The target is a DUF995 domain-containing protein from Pseudoruegeria; the sequence shown may be one domain of it.

Target sequence: MKAILAAVLALAPATGFAAEWKTLGENEILAVLAGASVEYIAARQEFLSSGDTIWDTGEKQLGHWTVNGGKYCSQWPPSSEITCYTVEQMVEDESRIRFTDPQGKVSNGRITGRK

Starting binder, a 73-residue minibinder: PLMAMNDLMEEVLDAVKSGAESAEEIADKYKDRLKGEDVEDIYEQLLDNLNKASPEEMRRLERFREAMKKRLQ

A model of the two together, with the target as the first chain:
Amino acid sequence: MKAILAAVLALAPATGFAAEWKTLGENEILAVLAGASVEYIAARQEFLSSGDTIWDTGEKQLGHWTVNGGKYCSQWPPSSEITCYTVEQMVEDESRIRFTDPQGKVSNGRITGRK
Amino acid sequence: PLMAMNDLMEEVLDAVKSGAESAEEIADKYKDRLKGEDVEDIYEQLLDNLNKASPEEMRRLERFREAMKKRLQ
Repeated sequence: MKAILAAVLALAPATGFAAEWKTLGENEILAVLAGASVEYIAARQEFLSSGDTIWDTGEKQLGHWTVNGGKYCSQWPPSSEITCYTVEQMVEDESRIRFTDPQGKVSNGRITGRK
Repeated sequence: PLMAMNDLMEEVLDAVKSGAESAEEIADKYKDRLKGEDVEDIYEQLLDNLNKASPEEMRRLERFREAMKKRLQ
């Protein structure tokens, strides 16, 4: 006489706290960002295929962006500083991206359009 | 850098992390500048910047989320 014990550990509550994110390689970053419009909290950004980028918080600022070394890099005049970010995309929702700077600060964005 | 995190969200993050102000005080302070934003998007932004957050920091974040729901809904 054998009792079948089918105890499945249902840890479903924990899945709501850990979205699955994929780190994008250089070619993937270019494909995702070129021509994209991205919204953030209280800001938006346009990524032009020309290599220009526009940051908009009610006032627009023009910068330059590239993909280099597997990262998104930008420069915002009058500063000559170039900052590079790892880029991640949510596995279950490809409109969701996030950028991580060299200090580990994270900026979450949502792709809202493409040209 | 303009893209990493704008100044507003850095202020909010610092306030939540410090614990010097209650969740209600922080929500009152920032509600007008965050008007129109999705509370869950705000929560996610803060959560992603609380890497290895203590249980206390998580409780403050959860209280802040609820305080913002009262104000932005």

No laboratory measurements stand behind what follows: the structures and the effects on binding are all computational predictions.

Begin on the binder's helix 3, where two acidic residues, D41 and E44, face the target. What happens when both become hydrophobic, in a variant carrying D41V and E44M?

Result: the variant is predicted to destabilize the complex by a large margin, so the starting design remains the current lead. In that lead, D41 forms a salt bridge with the target's R110, and E44 forms one with the target's R96. Neither V nor M carries a charge, so neither can replace those bridges, which probably contributes to the loss. The model finds no trustworthy placement for the variant, so its new contacts cannot be read, and the two mutations cannot be separated.

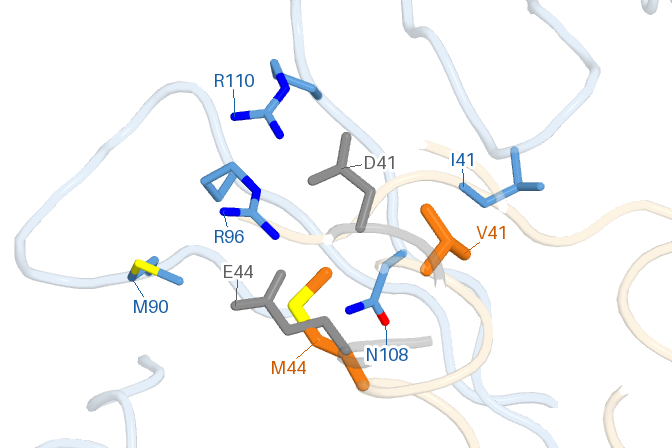
D41V and E44M on the binder, laid onto the earlier design's pose, near the target's R96 and R110; old side chains are gray, new ones orange and target residues blue. In every panel, a dashed line is a polar contact in that particular model; the text counts only contacts that most of the models share.

One position further along helix 3 sits Q45, whose side chain hydrogen-bonds to the backbone of the target's V106 and N108. Does the design change if that neutral amide becomes an acid, Q45E?

Result: this variant is predicted to bind more tightly, a plain improvement, and it becomes the current lead. E45 keeps a hydrogen bond to the backbone of N108, adds one to that residue's side chain, and touches the target's I41. The contact with V106 is gone. Elsewhere, the binder's P1 now rests against the target's W55, and D41 and I42 both reach I41. These additions may outweigh the lost bond, though the contacts alone do not prove it.

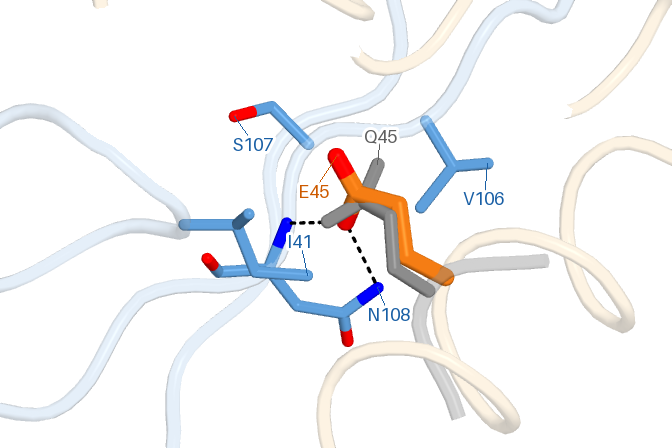
Q45E on the binder's helix 3, beside the target's I41, V106 and N108.

Now return to the acidic face of helix 3. Would a large aromatic at position 41 and a leucine at position 48, D41W with D48L, serve better than two aspartates?

Result: the complex is predicted to be strongly destabilized, and the current lead stays. There, D41 bridges the target's R96 and R110, while D48 bridges R98, hydrogen-bonds to N108 and lies against V106. W and L can offer bulk but no negative charge, a likely handicap beside three arginines. Again the model settles on no reliable pose, so the share of each mutation stays unknown.

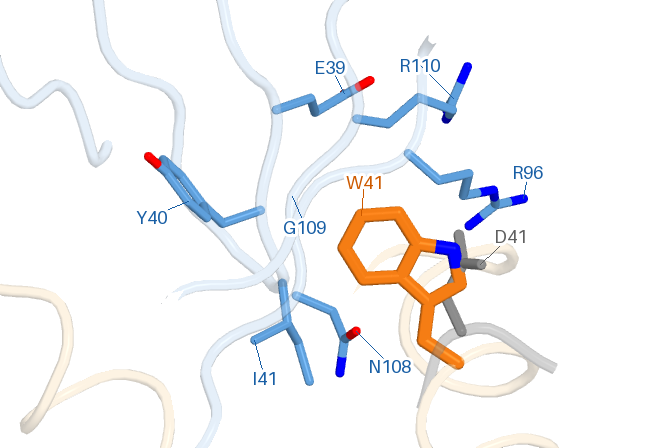
D41W on the binder, shown with the target's I41, R96 and R110.

What about helix 1? L8 sits near its start and makes only slight contact with the target's A42. Is there room for a larger ring, L8F?

Result: the variant is predicted to bind more weakly, and it is not carried forward. F8 does gain a firmer contact with A42. However, P1 leaves the target's W55, and D41 loses both its contact with I41 and its salt bridge with R110. One inference is that the extra bulk costs more across the interface than it earns locally.

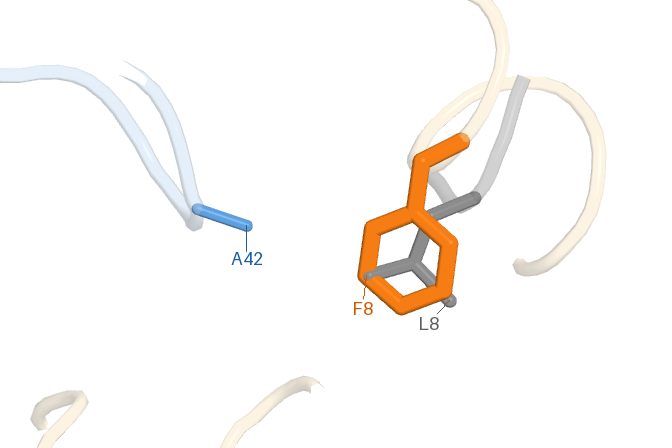
L8F on the binder's helix 1, next to the target's A42.

The binder's first residues form a loop that lies along the target. Two of them are hydrophobic, L2 and M3. How does the design respond when both become asparagine, L2N and M3N together?

Result: the pair is predicted to stabilize the complex, a plain gain, and this variant becomes the current lead. L2 was in contact with the target's W55, Q61 and W76; N2 stays against both tryptophans and adds a hydrogen bond to Q61. M3 had only light contact with Y85 and S107, whereas N3 sits against T83 and its backbone hydrogen-bonds to Y85. Contacts from A4 to D101 and from D41 to I41 disappear. Asparagine's polarity plausibly suits Q61, but the pair was tested together, so neither mutation can claim the gain.

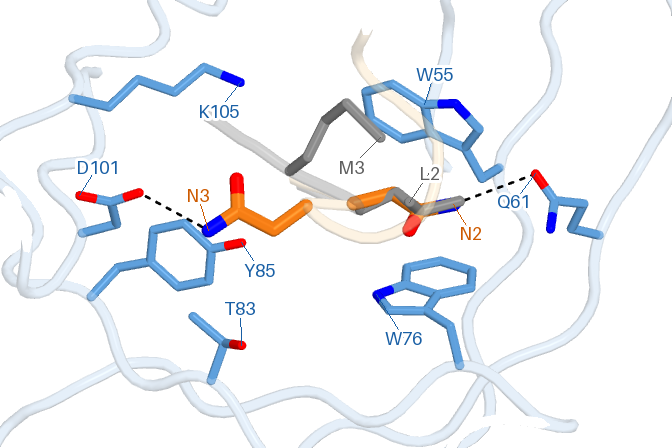
L2N and M3N in the binder's first loop, with the target's W55, Q61, W76, T83 and Y85.

With that loop changed, does position 45 still prefer its acid? The variant E45Q restores the original glutamine.

Result: the predicted binding is about the same, and the current lead is kept. E45 hydrogen-bonds to the backbone of the target's N108; Q45 does so too, and recovers V106. D48 gains a salt bridge with R98, while I42 loses its contact with I41. Both side chains are polar and similar in size, which may be why the exchange costs so little in this context.

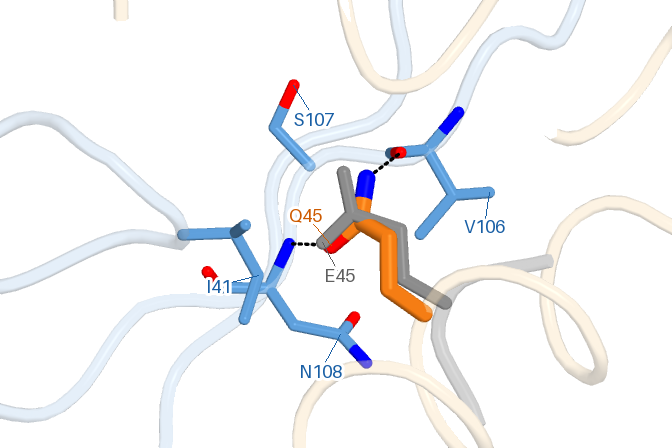
E45Q on the binder's helix 3, with the target's I41, V106 and N108.

What does the very first residue contribute? P1 sits among the target's Y40, Y72, Y85, F99 and S107, and its backbone hydrogen-bonds to Y72, S74 and W76. Try a small polar residue there, P1T.

Result: the complex is predicted to be far less stable, and the mutation is dropped. T1 leaves that aromatic group and lies instead against W55, Q61 and W76. N2 loses its hydrogen bond to Q61, and although A4 gains contacts with Y85, D101 and S107, they evidently do not compensate. A plausible reading is that a nonpolar side chain suits the aromatic surroundings better than threonine's polar one.

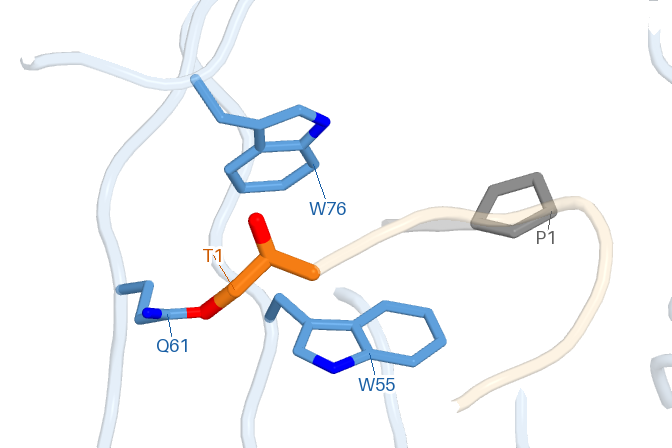
P1T at the start of the binder, with the earlier binder laid onto the new pose beside the target's W55, Q61 and W76.

Could hydrophobic side chains work at two polar positions, one at each end of the interface? This variant combines N2L in the first loop with N49W on helix 3.

Result: it is predicted to bind much more weakly, and the current lead is unchanged. L2 keeps only a faint contact with the target's W55, losing W76 and the bond to Q61. N49 had hydrogen-bonded to the backbone of V106; W49 instead spreads over E39, Y40, I41, N108, G109 and R110. The whole pose shifts, and P1 gives up contacts with Y40 and Y72. Tryptophan's bulk may help drive the shift, but the two mutations are not isolated.

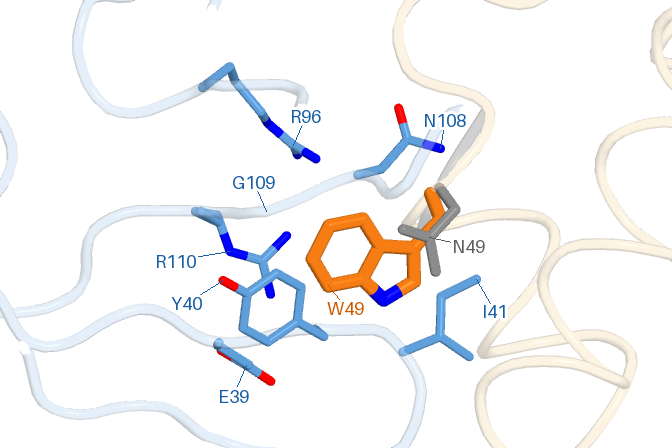
N49W on the binder, with the earlier binder laid onto the new pose near the target's Y40, I41, N108 and R110.

Back at the start of the chain, is proline itself essential, or would another nonpolar residue do? Here P1V is paired with N3T.

Result: the variant is predicted to hold the target about equally well, so it does not displace the current lead. V1 stays among Y40, Y72, Y85 and F99, adds W55, and keeps a network of backbone hydrogen bonds. T3 leaves T83 for Y85 and hydrogen-bonds to Y85 and D101. N2 loses its bond to Q61, while D48 gains a bridge to R98. Valine is also nonpolar, which may explain why it keeps its place among the aromatics.

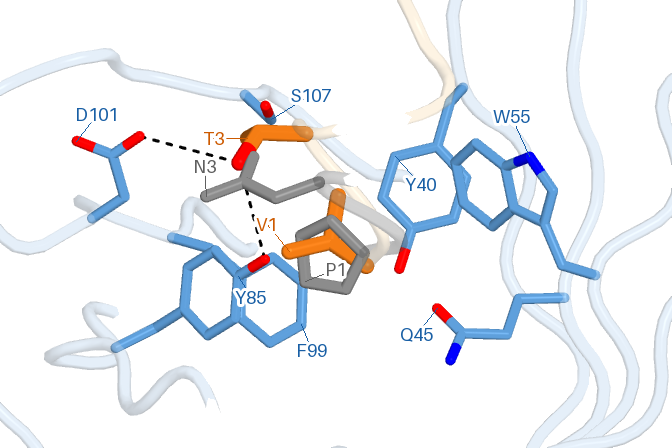
P1V and N3T in the binder's first loop, with the target's Y40, W55, Y85, F99 and D101.

Next, charge is altered at both ends of the interface: N2D adds an acid in the loop, and E45R turns an acid into a base on helix 3. Does the complex tolerate it?

Result: no clear change in binding is predicted, and the current lead remains. The pose, however, is different. D2 hydrogen-bonds to the target's W55 and Q61 through its own backbone, where N2 had used its side chain on Q61. R45 leaves N108 and reaches I41, touching it and hydrogen-bonding to its backbone. Since the binder sits differently, this near-tie says little about either mutation alone.

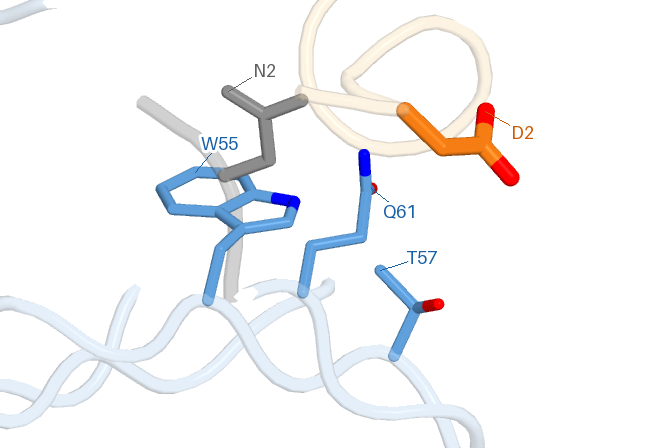
N2D on the binder, with the earlier binder laid onto the new pose beside the target's W55 and Q61.

On helix 1, M9 lies against the target's I41. Both are hydrophobic. Can an aromatic ring do methionine's job, M9F?

Result: the complex is predicted to be greatly destabilized, and M9 stays. F9 keeps no lasting contact with the target, so the touch on I41 is lost. Phenylalanine is just as hydrophobic in character, so the difference probably lies in shape: its ring is stiffer than methionine's flexible chain. The loss of one contact seems small beside so large a drop, and the rest is unexplained.

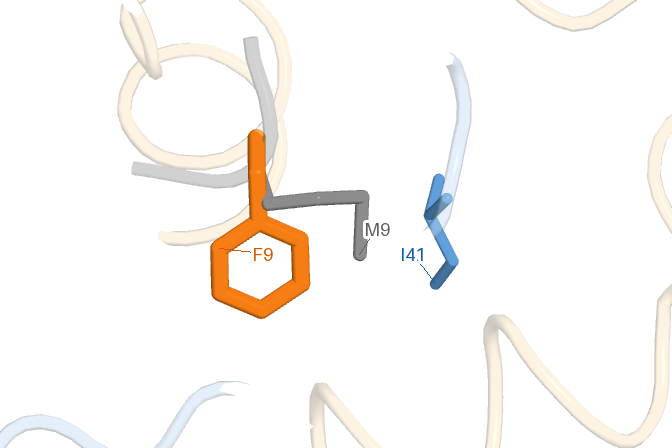
M9F on the binder's helix 1, near the target's I41.

Consider helix 3 once more, with two amides side by side in function: E45Q, already seen alone, now joined by N49Q, which lengthens the side chain at position 49.

Result: this variant is predicted to bind more weakly, and it is set aside. Q45 again hydrogen-bonds to the backbone of V106 and N108, and D48 gains its bridge to R98. Q49 keeps the same listed contacts with V106 as N49. Because E45Q alone made little difference in this same lead, suspicion falls on N49Q, perhaps through its extra length, but the contacts do not show why.

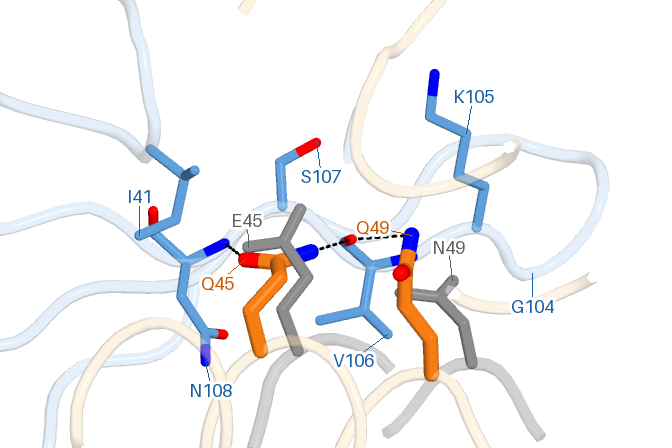
E45Q and N49Q on the binder's helix 3, with the target's V106 and N108.

Beyond helix 3, N51 sits in a loop without any lasting contact with the target. Can a longer, positively charged side chain find something to hold, N51K?

Result: the variant is predicted to bind more tightly, a plain gain, and it becomes the current lead. K51 hydrogen-bonds to the backbone of the target's G104, a reach that its length probably allows. Other contacts appear too: A4 against W76, and salt bridges from D7 to K105 and from D48 to R98. How much each adds cannot be told.

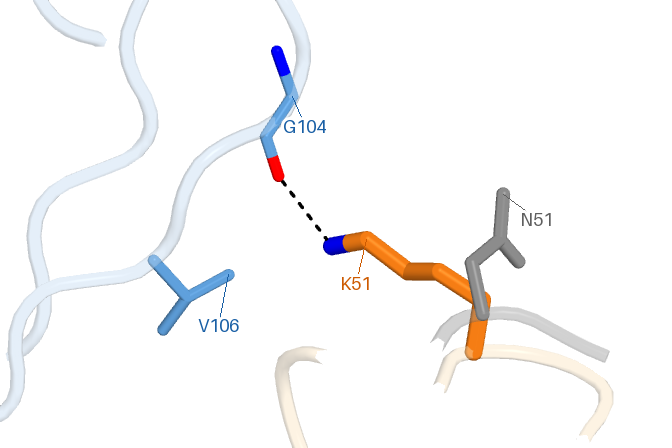
N51K in the binder's loop after helix 3, with the target's G104 and V106.

One of those new bridges can be tested directly. If D7 becomes an aromatic, D7Y, what does the complex lose or gain?

Result: very little, according to the prediction; binding is about the same and D7 is retained. The salt bridge with the target's K105 goes, and Y7 lies against W55 instead. An aromatic contact may roughly repay the lost charge pair. In the current lead, the binder's E10 also bridges K105, so D7 is not that lysine's only partner.

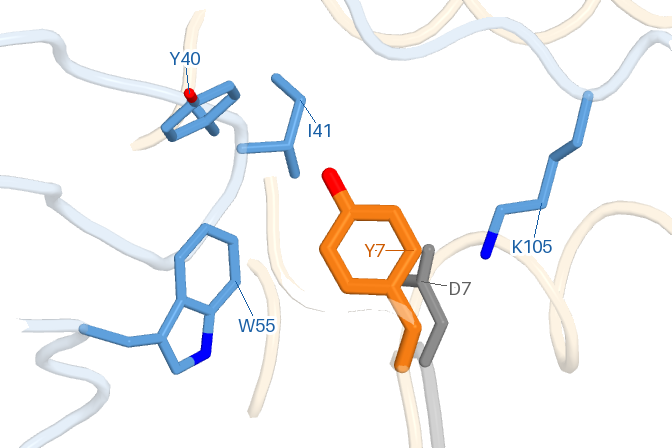
D7Y on the binder, with the target's W55 and K105.

Between the helices, E37 touches the target's I41 and hydrogen-bonds to the backbone of A42. Would a tyrosine improve on it, E37Y?

Result: the variant is predicted to destabilize the complex, and E37 remains. Locally nothing is lost: Y37 keeps both interactions and adds contact with A42. The changes lie farther away, where N3 leaves T83 for K105, A4 leaves W76, and D7 loses its bridge to K105. The larger ring may disturb the fit, but the link to those distant losses is uncertain.

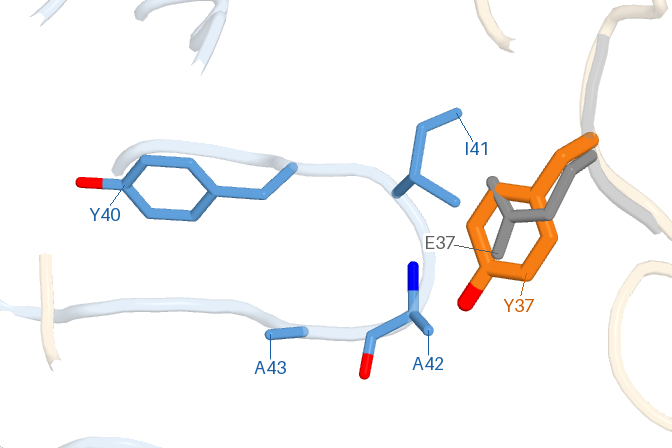
E37Y on the binder, beside the target's I41 and A42.

Finally for helix 3, does position 45 need a polar side chain at all? E45V removes it.

Result: weaker binding is predicted, and the current lead stands. V45 still touches the target's N108 but no longer hydrogen-bonds to its backbone, and a new contact between P1 and W55 does not make up the difference. Valine's side chain cannot form hydrogen bonds, a likely part of the cost.

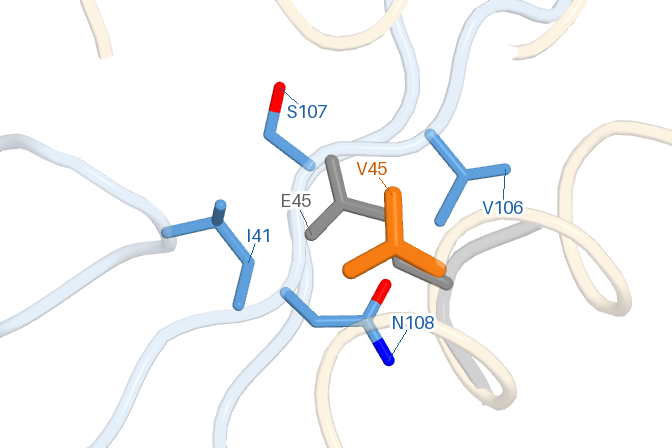
E45V on the binder's helix 3, near the target's I41, V106 and N108.

The overall best is therefore the variant that brought in N51K, which also carries L2N, M3N and Q45E. It is predicted to bind far more tightly than the starting design.

Final binder: PNNAMNDLMEEVLDAVKSGAESAEEIADKYKDRLKGEDVEDIYEELLDNLKKASPEEMRRLERFREAMKKRLQ

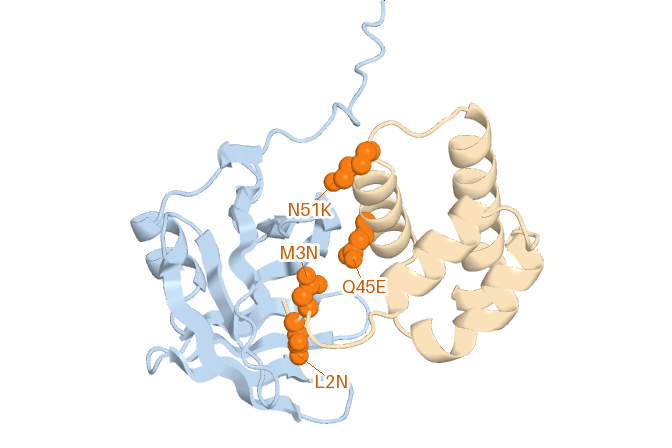
The whole final complex, with the target pale blue, the binder pale orange and the side chains that differ from the start as orange spheres.

What, then, does this target seem to want? Along helix 3, the predictions favor keeping acids at positions 41, 44 and 48, opposite the target's R96, R98 and R110. Both variants that swapped two of them for hydrophobic residues fared far worse, though no single position was isolated. At 45, a polar side chain is favored: E and Q score alike in the later context, while V is worse. At 49, asparagine is the safer choice, since both variants that changed it lost ground, each alongside another mutation.

At the start of the chain, position 1 favors a compact nonpolar residue among the target's aromatics: P serves well, V appears tolerated, and T is costly. Position 2 favors asparagine, near W55, Q61 and W76; leucine appears in weaker designs, but always with a partner mutation. Position 3 accepts N or, less certainly, T.

On helix 1, position 9 favors methionine against I41, and position 8 favors leucine over a larger ring. Position 37 favors glutamate over tyrosine. Position 7 is more forgiving, with D and Y nearly equal. At 51, a lysine that reaches the backbone of G104 is favored over asparagine.

The main things to avoid are trading charge for grease opposite the arginines, and adding aromatic bulk where a smaller or more flexible side chain already fits. A new local contact is no guarantee: L8F and E37Y each gain one, yet both are predicted to bind more weakly.